# Designing a minibinder for an FeS cluster biogenesis domain-containing protein

A protein surface that mixes nonpolar and charged groups poses a chemical problem. Covering leucine and tyrosine side chains releases water, but covering a nearby lysine or asparagine carries a cost unless a partner replaces the lost hydrogen bonds. Our target, an FeS cluster biogenesis domain-containing protein, offers such a surface to a helical minibinder of 71 residues.

Target sequence: MAVELTEAAAKQVRELKRAQNLPENVFLRMGVKGGGCSGLSYSLEFDSEIGTHDKEFEIDGIRVVVDKKSYLYLNGTTLDYVQQGLTGGFTFLNPSAKSSCGCGTSFSA

Starting binder sequence: SRKATERFLLRESRRLSRAVYRGHRRGDSKADLKNRINAFLMFVSKFDISERVEYMILDILVEVMEYLDNH

Structure prediction before any mutation:
Amino acid sequence: MAVELTEAAAKQVRELKRAQNLPENVFLRMGVKGGGCSGLSYSLEFDSEIGTHDKEFEIDGIRVVVDKKSYLYLNGTTLDYVQQGLTGGFTFLNPSAKSSCGCGTSFSA
Amino acid sequence: SRKATERFLLRESRRLSRAVYRGHRRGDSKADLKNRINAFLMFVSKFDISERVEYMILDILVEVMEYLDNH
């Protein structure tokens, strides 16, 4: 499976859409910024526009959109939601530790 | 030159794609194969290439990643 959501994450996404009165055409956009030796940053936002380089999924009734590059980086991750005291946060879980630095990359070239 | 780099990276992306398909058919770990795809993506990110060529490479990598997800 490309990307998964925990029950907690799916519930929180639905709550945020409801609480913010977001239209039905609004989806969850997941993204990855950075790369190479600087590491990766994950992003989440609600969005309504799909481009030609986007991939779309439905996960637990939630419409999720990622661009092709982010799709490759996010493959095998799970979005979770955890409560920390008075605030909560989304986090990406990656059960496979990844080598994120391109300095050690090997290809048969 | 930029064009030579682009040709090299495209060639290597196609070689990687074939290697991943062959590896899967012989029972190689999907996790290892996916790691190879992502390592190549990180490698490509270090070069200055045109947006057109970048998406050609990304299309190749996405296709093989989807194959692994579906098989």

The site centers on a target helix bearing Lys68, Lys69, Tyr71, Leu72 and Tyr73, with Lys55 on a strand and His53 and Asn75 in loops. The binder meets it with helices 2 and 3.

All structures and binding effects here come from computer modelling rather than measurement. Each design is made from, and compared with, the parent sequence, meaning the best so far.

## Design 1: Glu66Asp

With Glu66Asp, in binder helix 3, the modelled interaction gets stronger. Glutamate packs against the target's Lys55 and Tyr71 and forms a salt bridge with the lysine. Aspartate keeps the bridge and adds a hydrogen bond to Tyr71, while the binder's Met65 and Asp69 let go of that tyrosine. The shorter acid may be better placed to serve both partners. The change enters the parent sequence.

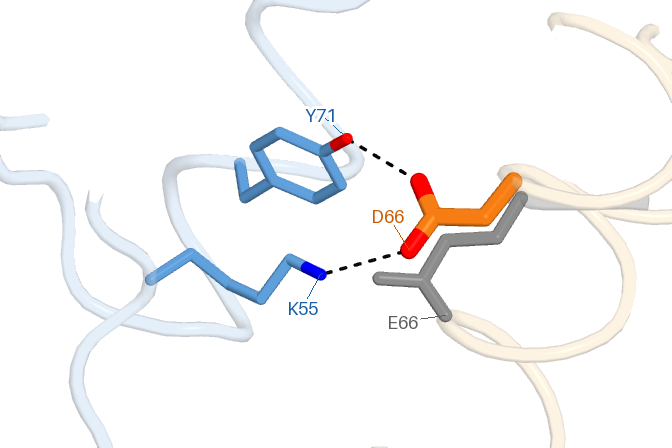
Glu66Asp beside target Lys55 and Tyr71, with the old side chain gray, the new one orange and target residues blue. Dashes in these pictures mark polar contacts in a single prediction; the description keeps to bonds found in a majority of the models.

## Design 2: Leu41Glu

Leu41Glu, in helix 2, lowers predicted affinity. Leucine rests on the target's Leu72 and Tyr73. Glutamate keeps these contacts, forms a salt bridge with target Lys69 and hydrogen bonds to Tyr73. Stripping water from a carboxylate beside nonpolar groups probably costs more than the new bonds return, and Leu41 stays.

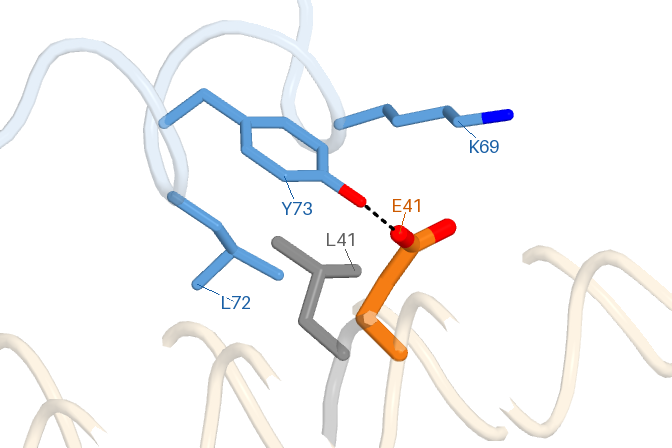
Leu41Glu with target Lys69, Leu72 and Tyr73.

## Design 3: Ser45Val and Val62Ala

Ser45Val in helix 2 and Val62Ala in helix 3 give a much poorer predicted binder. Position 45 goes from having no stable contact to grazing the target's Lys69 and Tyr73. Val62 nestles among target Lys55, Lys68, Tyr71 and Leu72, whereas alanine only brushes the last two. Lost packing is the likely cause, although the changes are not separated. Neither is kept.

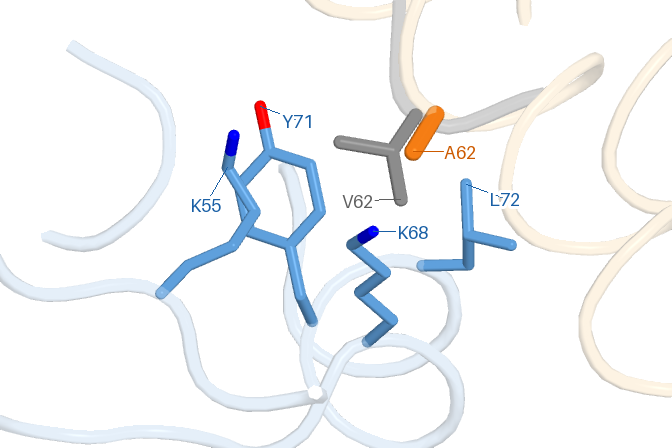
Val62Ala among target Lys55, Lys68, Tyr71 and Leu72.

## Design 4: Asn38Arg and Tyr55His

Predicted affinity is higher with Asn38Arg in helix 2 and Tyr55His in helix 3. Asn38 hardly reaches the target's Leu72, but the longer arginine hydrogen bonds to the backbone of Leu72 and Asn75 and lies against Tyr73. Its guanidinium group is well suited to exposed carbonyls at a helix end. Histidine retains the tyrosine's packing on target His53 and adds a hydrogen bond. Binder Asp66 stops packing on Tyr71. Either change could supply the gain, and both join the parent sequence.

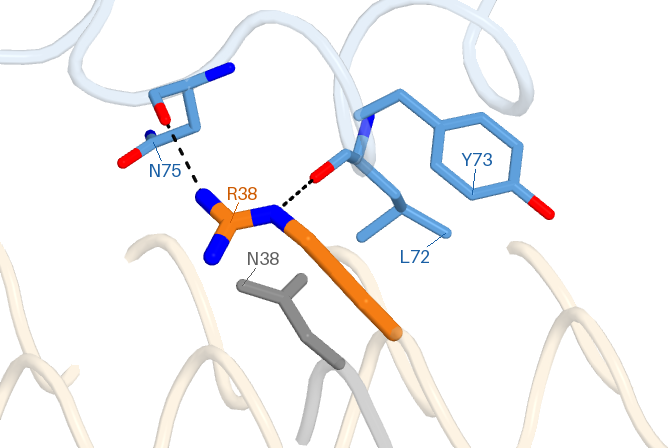
Asn38Arg with target Leu72, Tyr73 and Asn75.

## Design 5: Met42Phe and Asp59Thr

Combining Met42Phe in helix 2 with Asp59Thr in helix 3 is computed to be unfavorable. Methionine packs against the target's Tyr73, which the stiffer phenylalanine only skims. Threonine replaces the aspartate's salt bridge to target Lys68 with a hydrogen bond, giving up the attraction between full charges. Either loss could matter, and the pair is dropped.

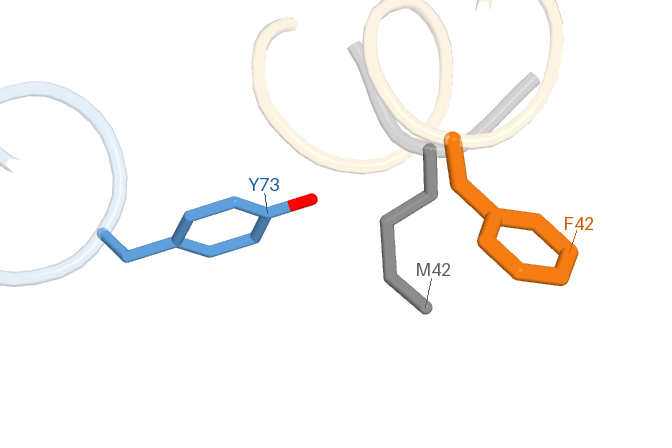
Met42Phe next to target Tyr73.

## Design 6: Lys34Tyr and Leu58Glu

The modelled interaction gets much weaker with Lys34Tyr in helix 2 and Leu58Glu in helix 3. Tyrosine exchanges a hydrogen bond to the target's Asn75 for packing. Leu58 lies on target Lys69, while glutamate also reaches Leu72 and hydrogen bonds to Tyr73.

The binder shifts on the target. Its Asp59 gains a salt bridge to Lys69, but its Glu54 loses one, and hydrogen bonds from Arg38 to Leu72 and from His55 to His53 disappear. Accommodating an acid within the packed area may drive this rearrangement, though the tyrosine could contribute. The parent sequence stands.

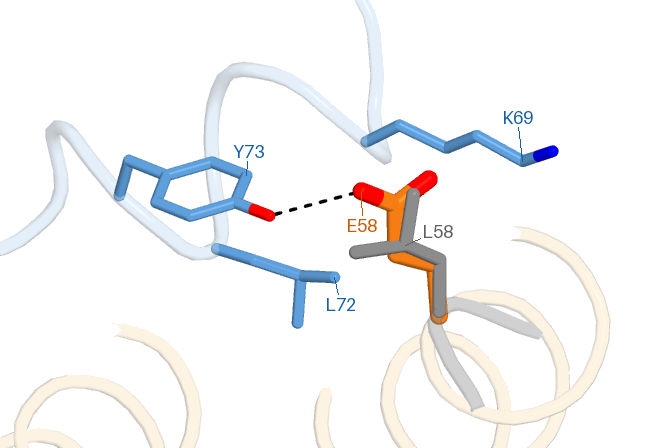
Leu58Glu with target Lys69, Leu72 and Tyr73, the old binder superimposed on the new pose.

## Design 7: Arg38Gln and Val62Lys

Arg38Gln and Val62Lys together lower predicted affinity sharply. Glutamine still hydrogen bonds to the target backbone, now at Tyr73 as well as Leu72 and Asn75, but no longer packs on Tyr73. Lysine gives up the valine's contacts with target Lys68 and Leu72 and brings a positive charge near Lys55. Binder His55 also loses its hydrogen bond. Repulsion and poorer packing plausibly combine, and both changes are discarded.

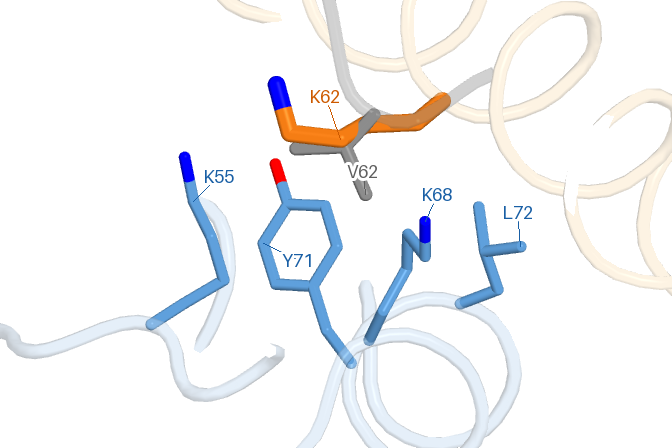
Val62Lys among target Lys55, Lys68, Tyr71 and Leu72.

## Design 8: Arg38Tyr and Leu41Glu

A poorer predicted binder results from Arg38Tyr with Leu41Glu. Tyrosine rests on the target's Leu72 without making the arginine's backbone hydrogen bonds. Glu41 again bonds to target Lys69 and Tyr73, while binder Glu54 loses its bridge to that lysine. Since Leu41Glu alone is computed to be unfavorable in design 2, the tyrosine's share is uncertain. Neither change carries forward.

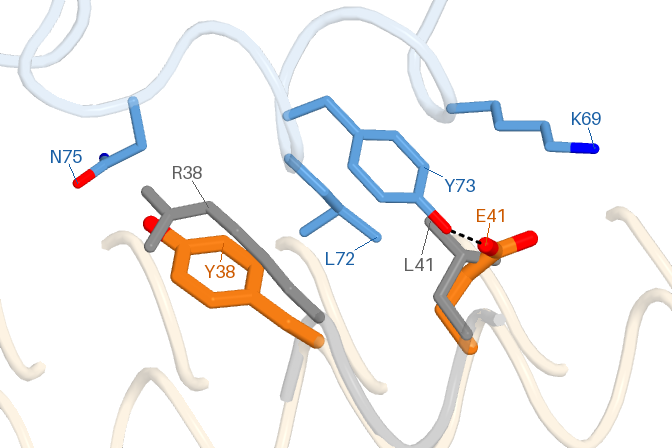
Leu41Glu and Arg38Tyr with target Lys69, Leu72, Tyr73 and Asn75.

## Design 9: Arg38Leu and Val62Met

With Arg38Leu and Val62Met, the modelled interaction gets weaker. Leucine packs on the target's Leu72 and Tyr73, but its side chain cannot donate hydrogen bonds. Methionine touches the same target residues as valine, although the binder shifts position. The missing backbone bonds, the longer side chain at 62, or both may be responsible. Arg38 and Val62 remain.

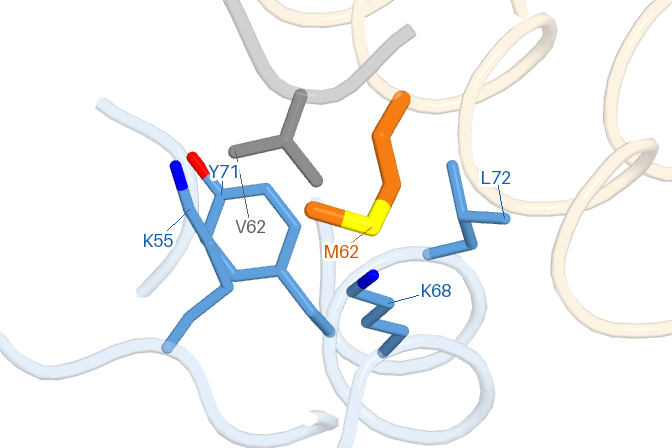
Val62Met among target Lys55, Lys68, Tyr71 and Leu72.

## Design 10: Ile37Val and Leu41Met

Ile37Val and Leu41Met, both in helix 2, leave predicted affinity about the same. Position 37 only grazes the target's Leu72 either way. Methionine covers target Lys69, Leu72 and Tyr73, as leucine does in the parent sequence. Binder Ser45 and Asp69 gain hydrogen bonds to Lys69 and Tyr71, respectively, while Val62 slips off Leu72. These conservative swaps appear tolerated but are not adopted.

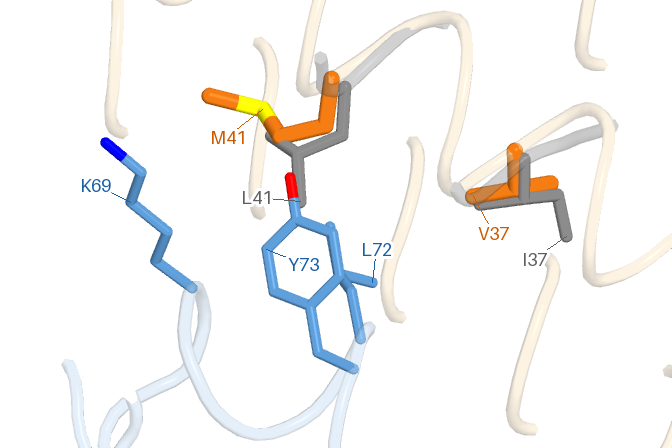
Leu41Met and Ile37Val with target Lys69, Leu72 and Tyr73.

## Design 11: His55Leu and Val62Glu

His55Leu with Val62Glu, both in helix 3, is computed to be strongly unfavorable. Leucine keeps the packing on the target's His53 but loses the hydrogen bond. Glutamate forms salt bridges with target Lys55 and Lys68, yet gives up the valine's contact with Leu72. Even with new hydrogen bonds elsewhere, complementary charge may be a poor substitute for a snug nonpolar fit, although His55Leu could share the blame. The pair is set aside.

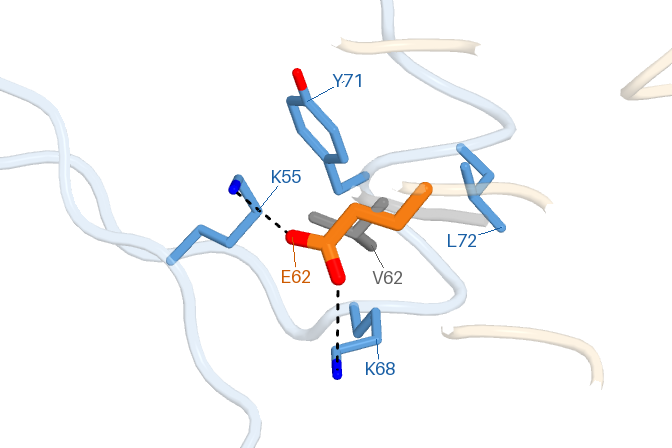
Val62Glu among target Lys55, Lys68, Tyr71 and Leu72.

## Design 12: Asp66Arg

Predicted affinity is lower with Asp66Arg. The salt bridge to the target's Lys55 and the hydrogen bond to Tyr71 both vanish, and a positive charge now sits near the lysine. Binder Met65 and Asp69 regain contact with Tyr71, apparently without making up the loss. This position seems to suit an acid, and Asp66 stays.

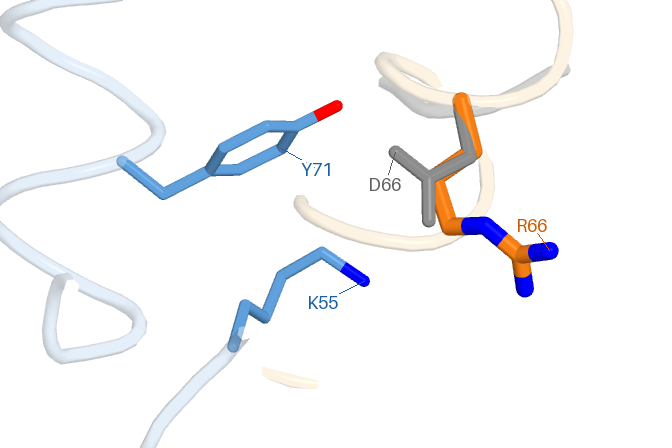
Asp66Arg beside target Lys55 and Tyr71.

## Design 13: Met65Lys

Met65Lys, in helix 3, makes a much poorer predicted binder. Methionine packs against the target's Leu72 and Asn75, and lysine touches both of these plus Tyr71. However, binder Arg38 loses its backbone hydrogen bonds and binder Asp69 loses its bond to Asn75. A positive charge close to where Arg38 docks probably disrupts this network. The change is rejected.

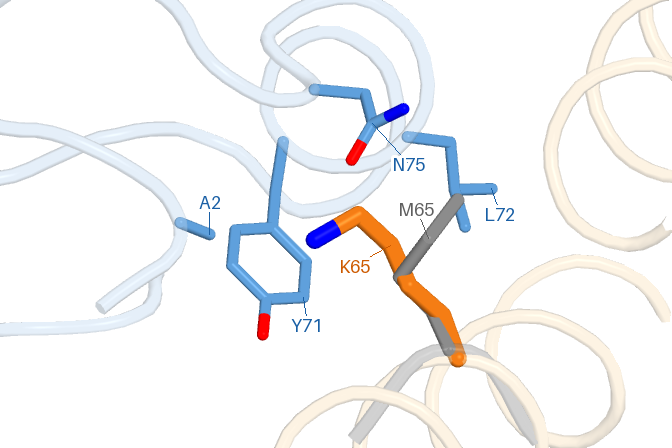
Met65Lys with target Ala2, Tyr71, Leu72 and Asn75.

## Design 14: Met65Arg

Met65Arg weakens the modelled interaction greatly. Arginine retains the methionine's packing partners and adds hydrogen bonds to the backbone of target Tyr71 and Leu72. As with lysine, though, the bonds from binder Arg38 to the target backbone and from Asp69 to Asn75 are lost. Position 65 appears to need a neutral side chain that leaves its neighbors' bonds intact, so methionine is retained.

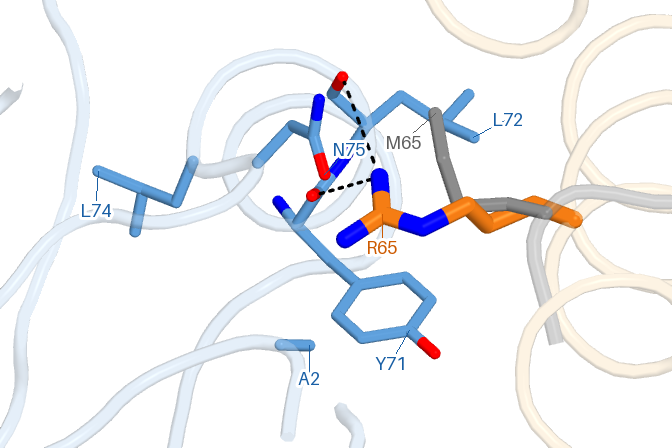
Met65Arg with target Ala2, Tyr71, Leu72, Leu74 and Asn75.

## Design 15: Lys34Gln

The helix 2 change Lys34Gln is computed to be unfavorable. Both side chains hydrogen bond to the target's Asn75, and the only contact lost is the packing of binder Arg38 on Tyr73. A charged donor may make the better bond, but the contacts do not clearly explain the result. Lys34 is kept.

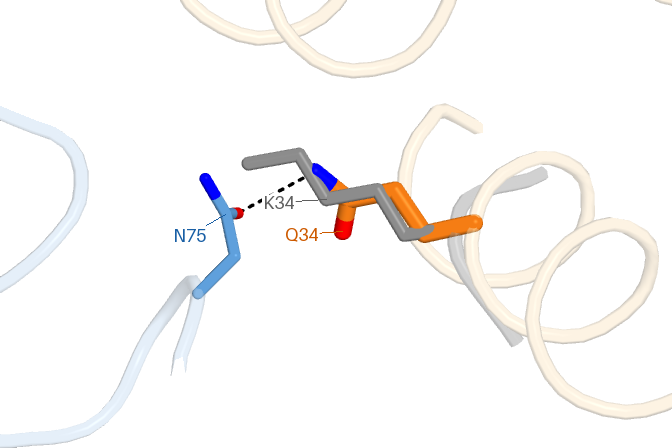
Lys34Gln next to target Asn75.

## Design 16: Glu54Gln

Glu54Gln, in helix 3, makes little difference to predicted affinity. The salt bridge to the target's Lys69 gives way to a glancing contact. A bridge at the rim of an interface competes with water, which may explain why this one contributes so little. The parent sequence keeps Glu54.

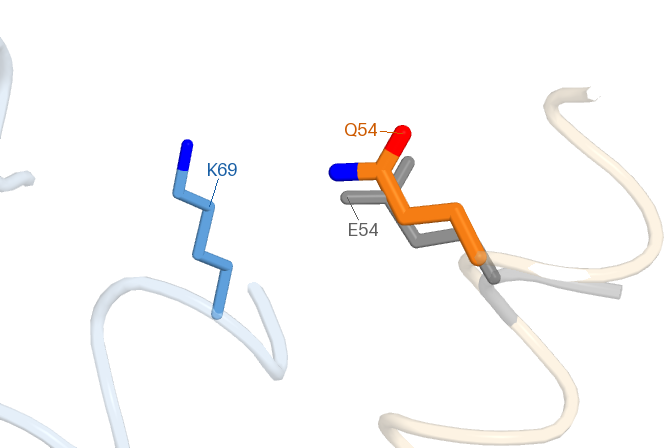
Glu54Gln next to target Lys69.

## Design 17: Arg38Gly

On its own, Arg38Gly gives a poorer predicted binder. Glycine makes no lasting contact with the target, so the backbone bonds to Leu72 and Asn75 and the packing on Tyr73 all go. This supports a useful role for the arginine, which stays, although glycine may also destabilize helix 2.

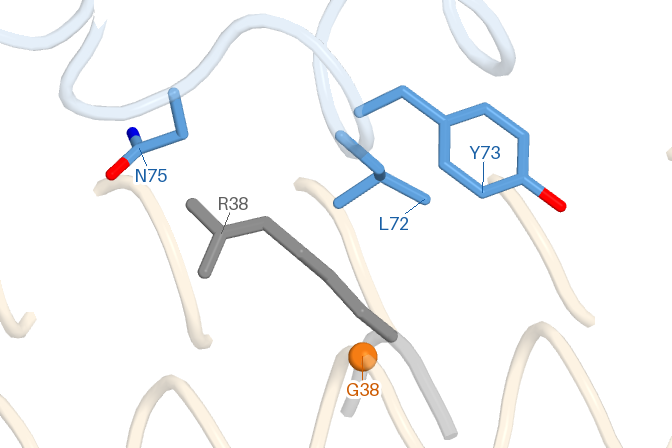
Arg38Gly with target Leu72, Tyr73 and Asn75.

## Design 18: Leu41Phe and Asp69Arg

Predicted affinity is far lower with Leu41Phe in helix 2 and Asp69Arg in helix 3. Phenylalanine keeps contact with the target's Lys69 and Leu72 but not Tyr73. Arginine abandons the aspartate's hydrogen bond to target Asn75 and lies against Met1 and Ala2. Nearby packing rearranges too, with binder Leu58 gaining contact with Leu72 and Val62 losing it. Ring bulk or charge reversal could each be costly, and neither change is adopted.

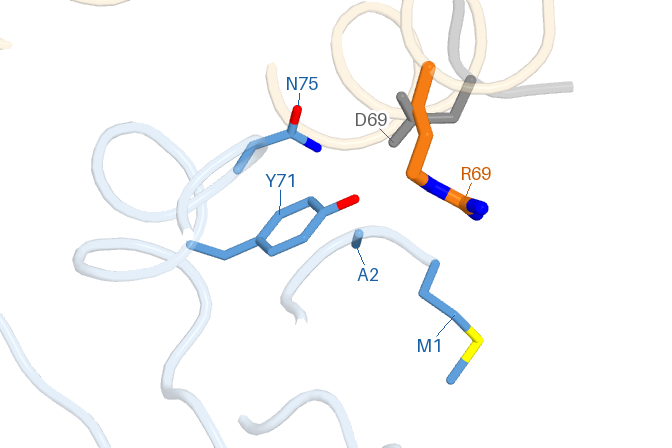
Asp69Arg with target Met1, Ala2, Tyr71 and Asn75.

## Design 19: Met42Phe

With Met42Phe alone, the modelled interaction is essentially unchanged, and the parent sequence stands. Packing on the target's Tyr73 again dwindles to a light touch, evidently at little cost. This suggests that the loss in design 5 comes mainly from Asp59Thr and the missing salt bridge to target Lys68.

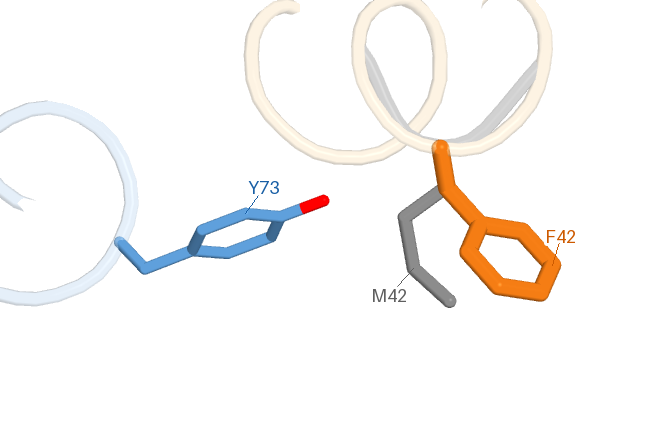
Met42Phe next to target Tyr73.

## What the predictions favor at this site

The best design overall is design 4, which carries Asn38Arg, Tyr55His and Glu66Asp. It is a better predicted binder than the starting sequence, and its interface is modelled with confidence.

Final binder sequence: SRKATERFLLRESRRLSRAVYRGHRRGDSKADLKNRIRAFLMFVSKFDISERVEHMILDILVEVMDYLDNH

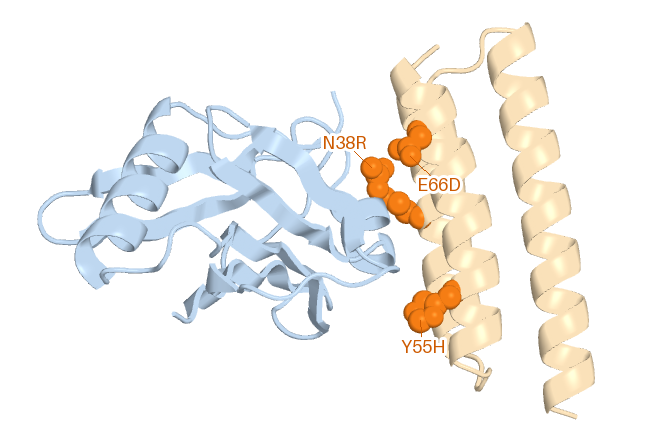
The final complex, with the target pale blue, the binder pale orange and side chains that differ from the start shown as orange spheres.

The predictions favor a nonpolar center, with binder Leu41, Leu61, Val62 and Met65 around the target's Leu72, and Leu58 against Lys69. Position 41 takes leucine or, apparently, methionine. Position 62 seems best served by compact, branched valine, though every replacement there comes with a second change.

Around this center, the predictions favor matched polar partners. Binder Asp66 pairs with target Lys55 and Tyr71, and Asp59 with Lys68. Arg38 supplies a long donor to the target backbone at Leu72 and Asn75, while Lys34 and Asp69 also bond to Asn75. Binder His55 bonds to target His53, although its separate contribution is unknown. Positions 42 and 54 look more forgiving.

The main thing to avoid is charge in the nonpolar center. Every design that places it at position 41, 58, 62 or 65 is a poorer predicted binder, even when new salt bridges or hydrogen bonds form. The predictions also disfavor positive charge facing target Lys55, and changes that cost Arg38 its hold on the target backbone.